# Substitutions in a helical minibinder against a DauR-like regulator

The surface covered by this binder lies on a transcriptional regulator, a DauR-like HTH domain-containing protein. It runs from a largely hydrophobic patch, where a helix near the N-terminus meets several strands, across exposed loops to a more polar group of helices near the C-terminus. The starting design was a 66-residue minibinder that laid two helices over this surface.

Target sequence: MTGPADHPFVQAVKPLVDAMGGEMVAPDQAQGDDVVLAWEGQDRVAVRLPHLSDSLDHILAELQRRHGMPLAELDRKTKQSVVRILEARGAFSIRHGVETVAGALGVSRFTIYNYLNRENAAKATD

Starting binder sequence: PPLTDEERRQRFARRRLARLYRTADRGSRALARTLADAGDGQAPEKLADFKRQANRLIEKIARRFN

The two are predicted to dock like this:
């Protein structure tokens, strides 16, 4: 995206939107649940927050479509990447989130915890 | 002693929120450099506004999963 996306305000907020798993949309394309951000009296960007609202299953199905194969058949490195995406989206903060993801990936709950703990320790910044 | 499932969920939620606040703070510092380079005399007010909007986003996402 060029032009408005290069604005310093938008560039400053983009890492936050990415970190929460959100999506930036044009302000005139904002829908009811989107958050419109303004800078210097003008709408600059809208943020569409992730909809994990009703079912973690929808997010898992989307990830499966993206990878083109059952999530359980992904290699270890790719499973770890999926876990990081789900963590950023808040999957492990909800009831039964760990168990649901473990089932979808074909791994144990302890494997999920190990992926999350190794990631945090390796970064040393969290 | 091992954490309960609820304690683990709360620990993950806290770590996620801490990461989001740190990310917002980095954005604020980048914007501060831009405002300083431009000689903007209203930089403190504009930075406070950035932080208010960033905090609103973080609070809204935090409530969607609790």
């Amino acid at each position: 995206m060029t032009g408005p996306a290069d604005h310093p305000f938008v560039q400053a907020v983009k890492p936050l939107v990415d970190a929460m798993g959100g999506e930036m949309v044009a302000p005139d394309q904002a829908q009811g649940d989107d958050v419109v951000l303004a800078w210097e009296g003008q709408d600059r960007v809208a943020v569409r927050l992730p909809h994990l609202s009703d079912s973690l299953d929808h997010i898992l199905a989307e990830l499966q479509r993206r990878h083109g194969m059952p999530l359980a058949e992904l290699d270890r490195k790719t499973k770890q990447s999926v876990v990081r995406i789900l963590e950023a989206r808040g999957a492990f903060s909800i009831r039964h989130g760990v168990e649901t993801v473990a089932g979808a990936l074909g791994v144990s709950r302890f494997t999920i915890y190990n992926y999350l703990n190794r990631e945090n320790a390796a970064k040393a910044t969290d | 002693p091992p954490l309960t499932d609820e304690e683990r969920r709360q620990r993950f939620a806290r770590r996620r929120l801490a990461r989001l606040y740190r990310t917002a703070d980095r954005g604020s510092r980048a914007l501060a450099r831009t405002l300083a380079d431009a000689g903007d005399g209203q930089a403190p007010e504009k930075l406070a506004d950035f932080k208010r909007q960033a905090n609103r986003l973080i609070e809204k996402i935090a409530r969607r999963f609790n």

All structures and outcomes here were computed from models of the interface, and none was measured. Each mutant was built on, and compared with, the incumbent, meaning the best design up to that point.

## 1. L20W/L57E

Predicted affinity was far lower for L20W/L57E, and the starting design remained the incumbent. The binder's Leu20 had rested on target Leu16, Ala19 and Met20, and its Leu57 on target Met20, Val35, Leu37 and Val47. The mutant could not be placed reliably. A bulky indole or a buried carboxylate could each plausibly disrupt this hydrophobic patch.

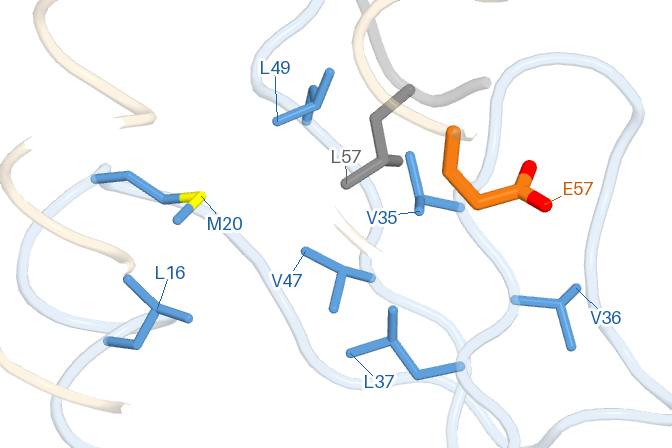
L57E, with the old side chain in gray, the new one in orange, and target residues including Met20, Val35, Leu37 and Val47 in blue. Throughout, dashed lines are the polar contacts of just the one model drawn; the text follows the consensus of the predictions, so the two can differ.

## 2. R8H/F65L

R8H/F65L left predicted affinity about the same and was not kept. Binder His8 lay against target Tyr113, as the arginine had. At the end of the second helix, binder Leu65 touched target Ser93 instead of Leu52, Arg89 and Ile94, suggesting that the aromatic ring was dispensable.

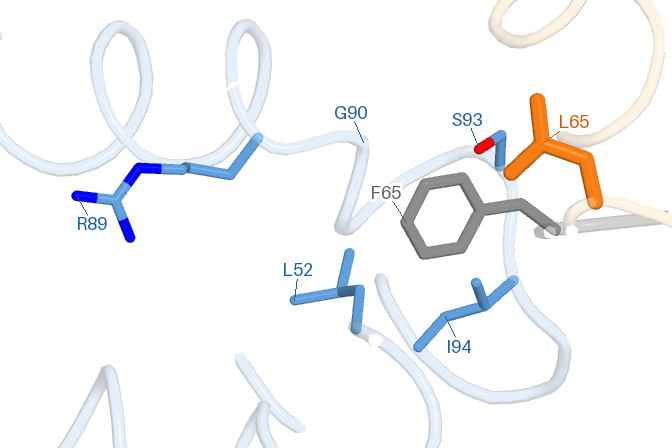
F65L beside target Leu52, Arg89, Ser93 and Ile94.

## 3. R16Y/A54M

With R16Y/A54M, predicted affinity was higher, and this mutant became the incumbent. Binder Tyr16 traded the arginine's hydrogen bond to the backbone of target Ala88 for one to that of Ala19, and packed against target Arg89 and Gly90. Binder Met54 reached target Val13 and Leu16, where alanine had only grazed the latter. Either substitution may have helped by filling space at the interface.

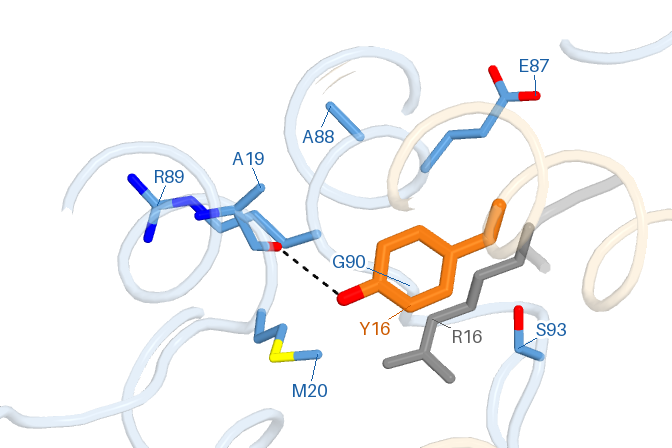
R16Y among target Ala19, Ala88, Arg89 and Gly90.

## 4. R9Q/F12V

Predicted affinity was essentially unchanged by R9Q/F12V, so the incumbent stayed. Binder Gln9 hydrogen-bonded to the target backbone at Ile94 instead of Ser93. Binder Val12 gave up most of the phenylalanine's packing against target Phe92, Tyr113 and Leu116. The contacts do not explain why that loss cost so little.

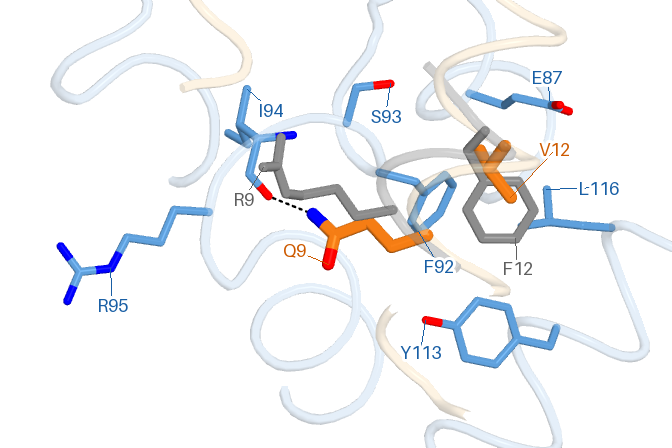
R9Q/F12V near target Phe92, Ser93, Ile94, Tyr113 and Leu116.

## 5. T23I/I61L

T23I/I61L gave higher predicted affinity, and both substitutions were carried forward. Binder Ile23 sat on target Pro15 and Leu16 just as threonine had, but without a hydroxyl, which probably suited those nonpolar neighbours. Binder Leu61 kept target Met20 and added Pro50. Their separate contributions were not resolved.

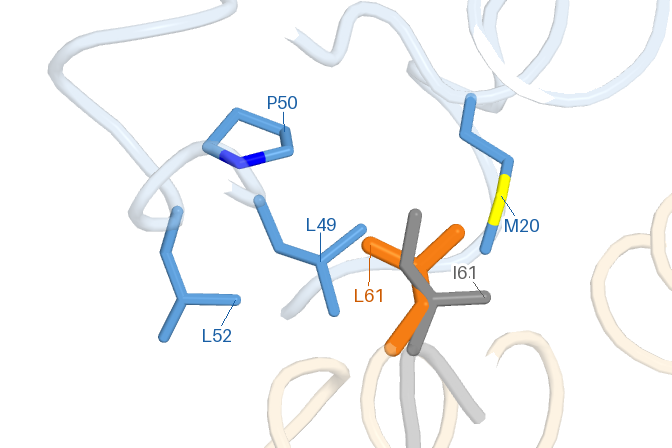
I61L with target Met20, Leu49, Pro50 and Leu52.

## 6. K46N/F65L

K46N/F65L made no appreciable difference to predicted affinity and was set aside. Binder Asn46 stayed against target Trp39 and replaced the lysine's salt bridge to target Glu40 with a hydrogen bond. Binder Leu65 touched target Leu52 and Ser93 but lost a backbone hydrogen bond to target Arg95. New hydrogen bonds from the binder's first helix to target Ser93 may have compensated.

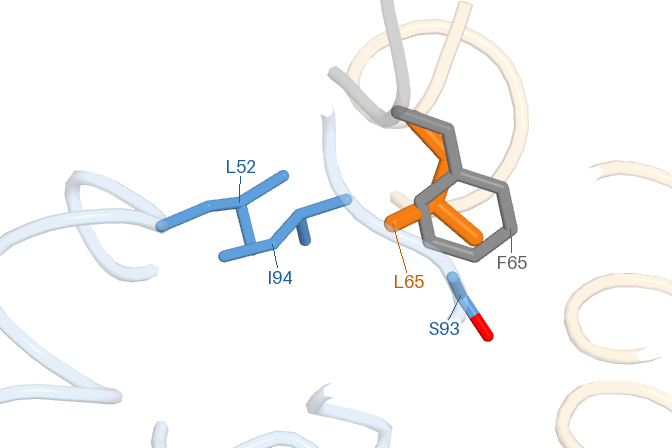
F65L next to target Leu52, Ser93 and Ile94.

## 7. D5W/N66W

Predicted affinity was lower for D5W/N66W, and the incumbent stood. Binder Asp5 had formed a salt bridge with target Arg109 and a hydrogen bond with target Tyr113. Tryptophan replaced these with packing on target Tyr113 and Leu116, perhaps a poor exchange. Binder position 66 made only glancing contact before and after.

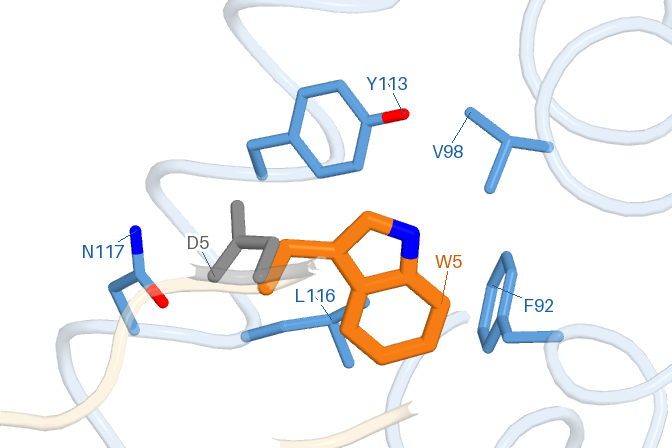
D5W near target Tyr113, Leu116 and Asn117, with the old binder laid onto the new pose.

## 8. R9Y/D40G

R9Y/D40G lowered predicted affinity and was dropped. Binder Tyr9 leaned on target Arg95 and Tyr113 but lacked the arginine's hydrogen bond to the backbone of target Ser93. The binder's Asp5 and Phe12 both lost target Tyr113, as though the new ring had displaced them. Removing binder Asp40 ended a like-charge approach to target Glu40, but any benefit was outweighed.

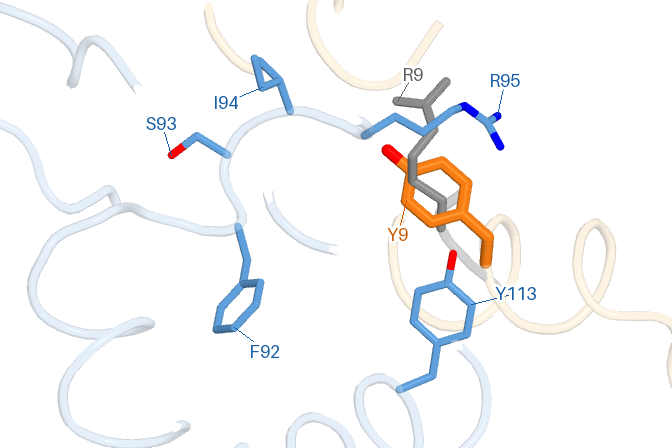
R9Y with target Ser93, Ile94, Arg95 and Tyr113.

## 9. R9Q/A13E/I23R/F65L

The mutant R9Q/A13E/I23R/F65L had lower predicted affinity and went no further. Binder Gln9 and Leu65 retained hydrogen bonds to the target backbone, and both had appeared in neutral mutants. Suspicion therefore fell on the new charges, binder Glu13 against target Ser93 and binder Arg23 against nonpolar target Pro15, Leu16 and Ala19, though neither was tested alone.

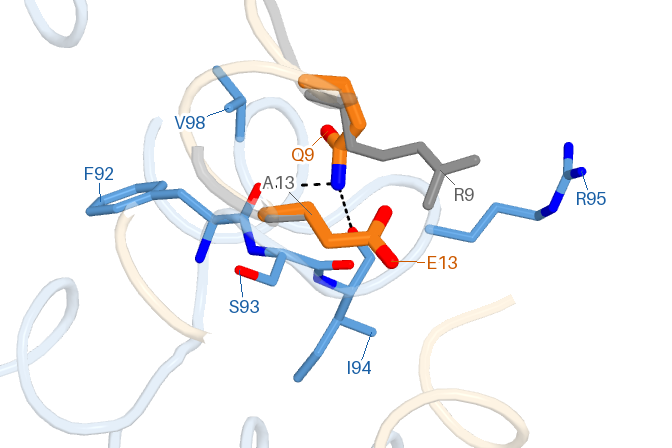
R9Q/A13E beside target Phe92, Ser93, Ile94 and Arg95.

## 10. R9G/R15V/L31M/R64Y

For R9G/R15V/L31M/R64Y, predicted affinity was lower, leaving the incumbent in place. The binder lost the hydrogen bond from Arg9 to target Ser93, the salt bridge from Arg15 to target Glu87, and the bonds from Arg64 to target Asp33 and the backbone of Leu49 and Pro50. Binder Met31 kept target Phe9 and Trp39 but released Pro8 and Ala12. No single loss could be blamed.

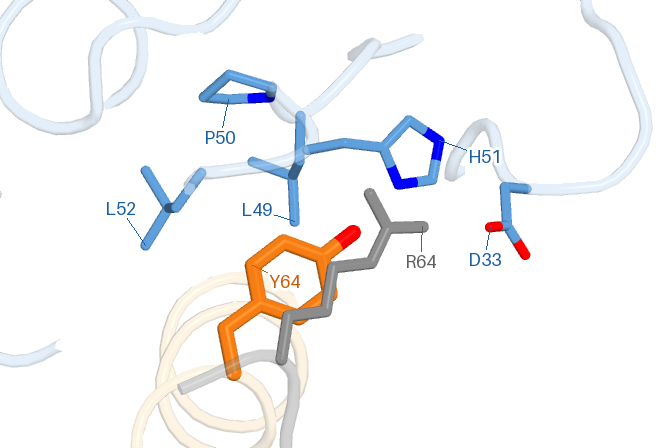
R64Y with target Asp33, Leu49, Pro50, His51 and Leu52.

## 11. Y16Q/L20M/L31M/F65L

Y16Q/L20M/L31M/F65L came out lower in predicted affinity and was discarded. Binder Met20 preserved the leucine's contacts, but binder Gln16 merely brushed target Phe92 and Ser93, abandoning the tyrosine's hydrogen bond and packing. That was a plausible cause, although binder Met31 again covered less of the target and binder Leu65 lost the backbone bond to target Arg95.

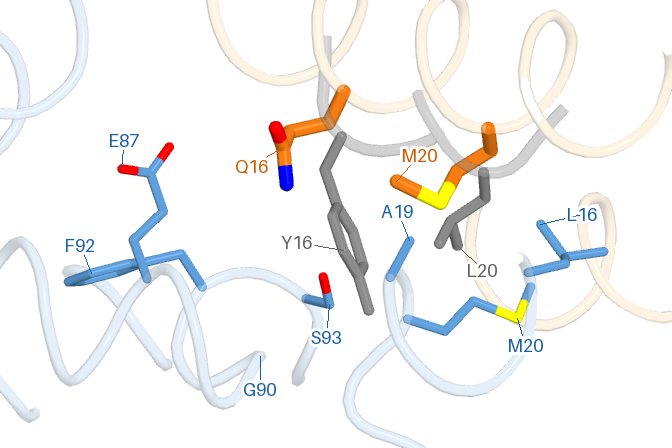
Y16Q/L20M among target Leu16, Ala19, Met20, Phe92 and Ser93.

## 12. D5Y/R9E/I23L/F65E

Predicted affinity was lower with D5Y/R9E/I23L/F65E, and the incumbent was retained. Binder Leu23 still covered target Pro15 and Leu16, but the binder's Tyr5, Glu9 and Glu65 made no lasting contact. Together the substitutions appeared to loosen the binder's hold on target Arg109, Tyr113 and the loop around Arg95.

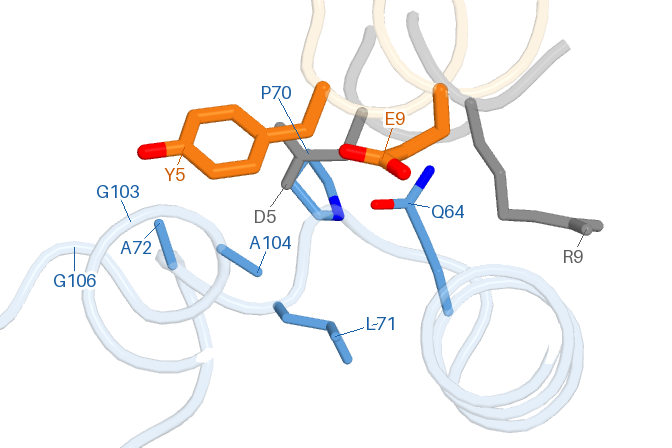
D5Y/R9E near target Gln64, Pro70, Leu71 and Ala104, with the old binder laid onto the new pose.

## 13. R8H/R19K/Q42N/K60T

R8H/R19K/Q42N/K60T had higher predicted affinity and took over as the incumbent. Binder Lys19 hydrogen-bonded to the backbone of target Ala88, where arginine had only packed. Binder His8 kept target Tyr113, and binder Asn42 had no persistent partner. Binder Thr60 retained target Leu49, but both it and binder Arg64 lost their positions' salt bridges to target Asp33. The new hydrogen bond may have helped, but these mixed changes do not fully explain the gain.

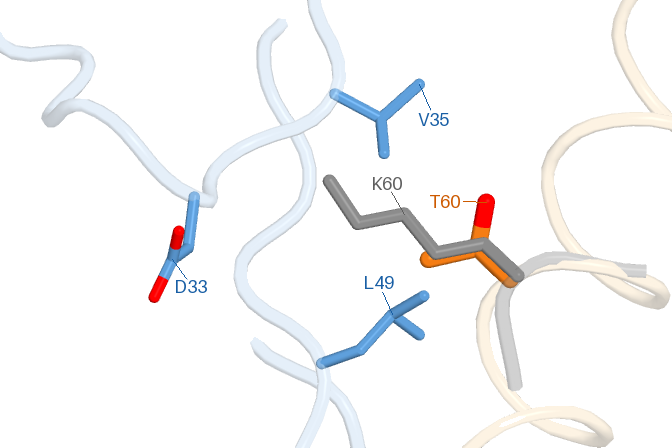
K60T beside target Asp33, Val35 and Leu49.

## 14. D5M/R11Y/F65Y/N66F

With D5M/R11Y/F65Y/N66F, predicted affinity was far lower, and nothing was carried forward. Binder Tyr65 gained a hydrogen bond to the backbone of target Pro50, binder Phe66 settled on target Ser93 and Ile94, and binder Tyr11 remained peripheral. However, binder Met5 lacked the aspartate's bonds to target Arg109 and Tyr113, and the binder's Arg9 and Phe12 also lost packing. The gains at the C-terminus may have come at the first helix's expense.

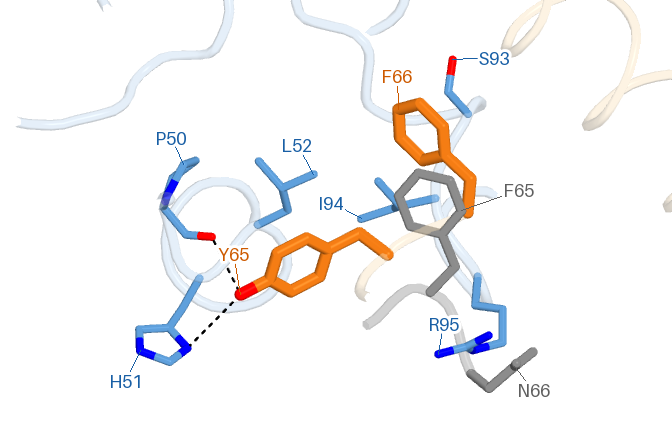
F65Y/N66F with target Pro50, His51, Leu52, Ser93, Ile94 and Arg95.

## 15. R15F/R56L

R15F/R56L yielded lower predicted affinity and was not adopted. Binder Arg15 had made a salt bridge to target Glu87 and a hydrogen bond to the backbone of target Leu116, whereas phenylalanine found no stable contact. Binder Leu56 gained packing against target Val35, apparently too little to compensate.

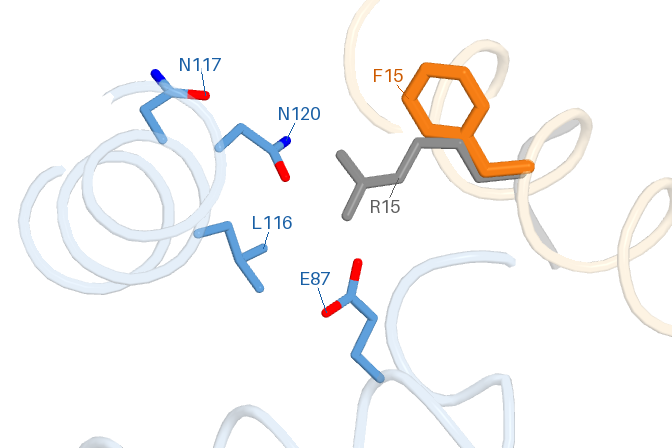
R15F near target Glu87, Leu116, Asn117 and Asn120.

## 16. L20D/F65D

Predicted affinity was far lower for L20D/F65D, so the incumbent held. Binder Asp20 kept only target Leu16, losing Ala19 and Met20, and binder Asp65 scarcely reached the target. The bonds from binder Asp5 to target Arg109 and Tyr113 also disappeared, suggesting a wider shift. Placing carboxylates where hydrophobic side chains had packed probably carried a heavy desolvation cost.

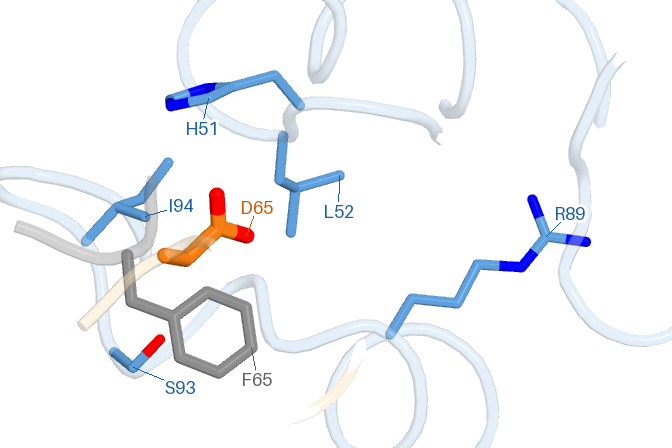
F65D among target His51, Leu52, Arg89, Ser93 and Ile94.

## The final design and what the target wants

The best design was mutant 13, which carried R8H/R16Y/R19K/T23I/Q42N/A54M/K60T/I61L relative to the start and had far higher predicted affinity.

Final binder sequence: PPLTDEEHRQRFARRYLAKLYRIADRGSRALARTLADAGDGNAPEKLADFKRQMNRLIETLARRFN

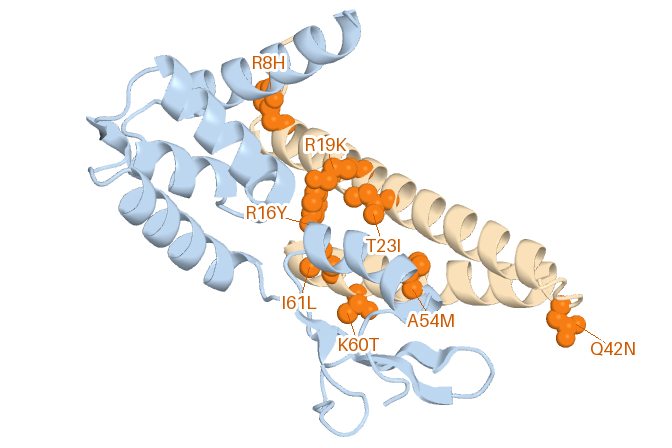
The final complex, with the target in pale blue, the binder in pale orange, and side chains that differ from the start as orange spheres.

The predictions favored a continuous nonpolar face over the target's N-terminal helix and neighbouring strands. The binder supplied it with Leu20, Ile23 and Leu31 on its first helix and Phe50, Met54, Leu57 and Leu61 on its second. Every mutant that put a charge at binder position 20, 23 or 57 had lower predicted affinity, although each carried other substitutions too.

Beyond that patch, the predictions favored specific polar partners: an acid at binder position 5 for target Arg109, and arginine at binder position 15 for target Glu87. They also favored side chains able to donate hydrogen bonds to the target backbone, as the binder's Arg9, Tyr16, Lys19 and Arg64 did. Glutamine could serve at binder position 9 in one setting, and binder position 65 accepted phenylalanine or leucine, while acids there appeared only in poorer mutants. On this evidence, the things to avoid are charges in the nonpolar face and trading the salt bridges of the binder's first helix for hydrophobic bulk.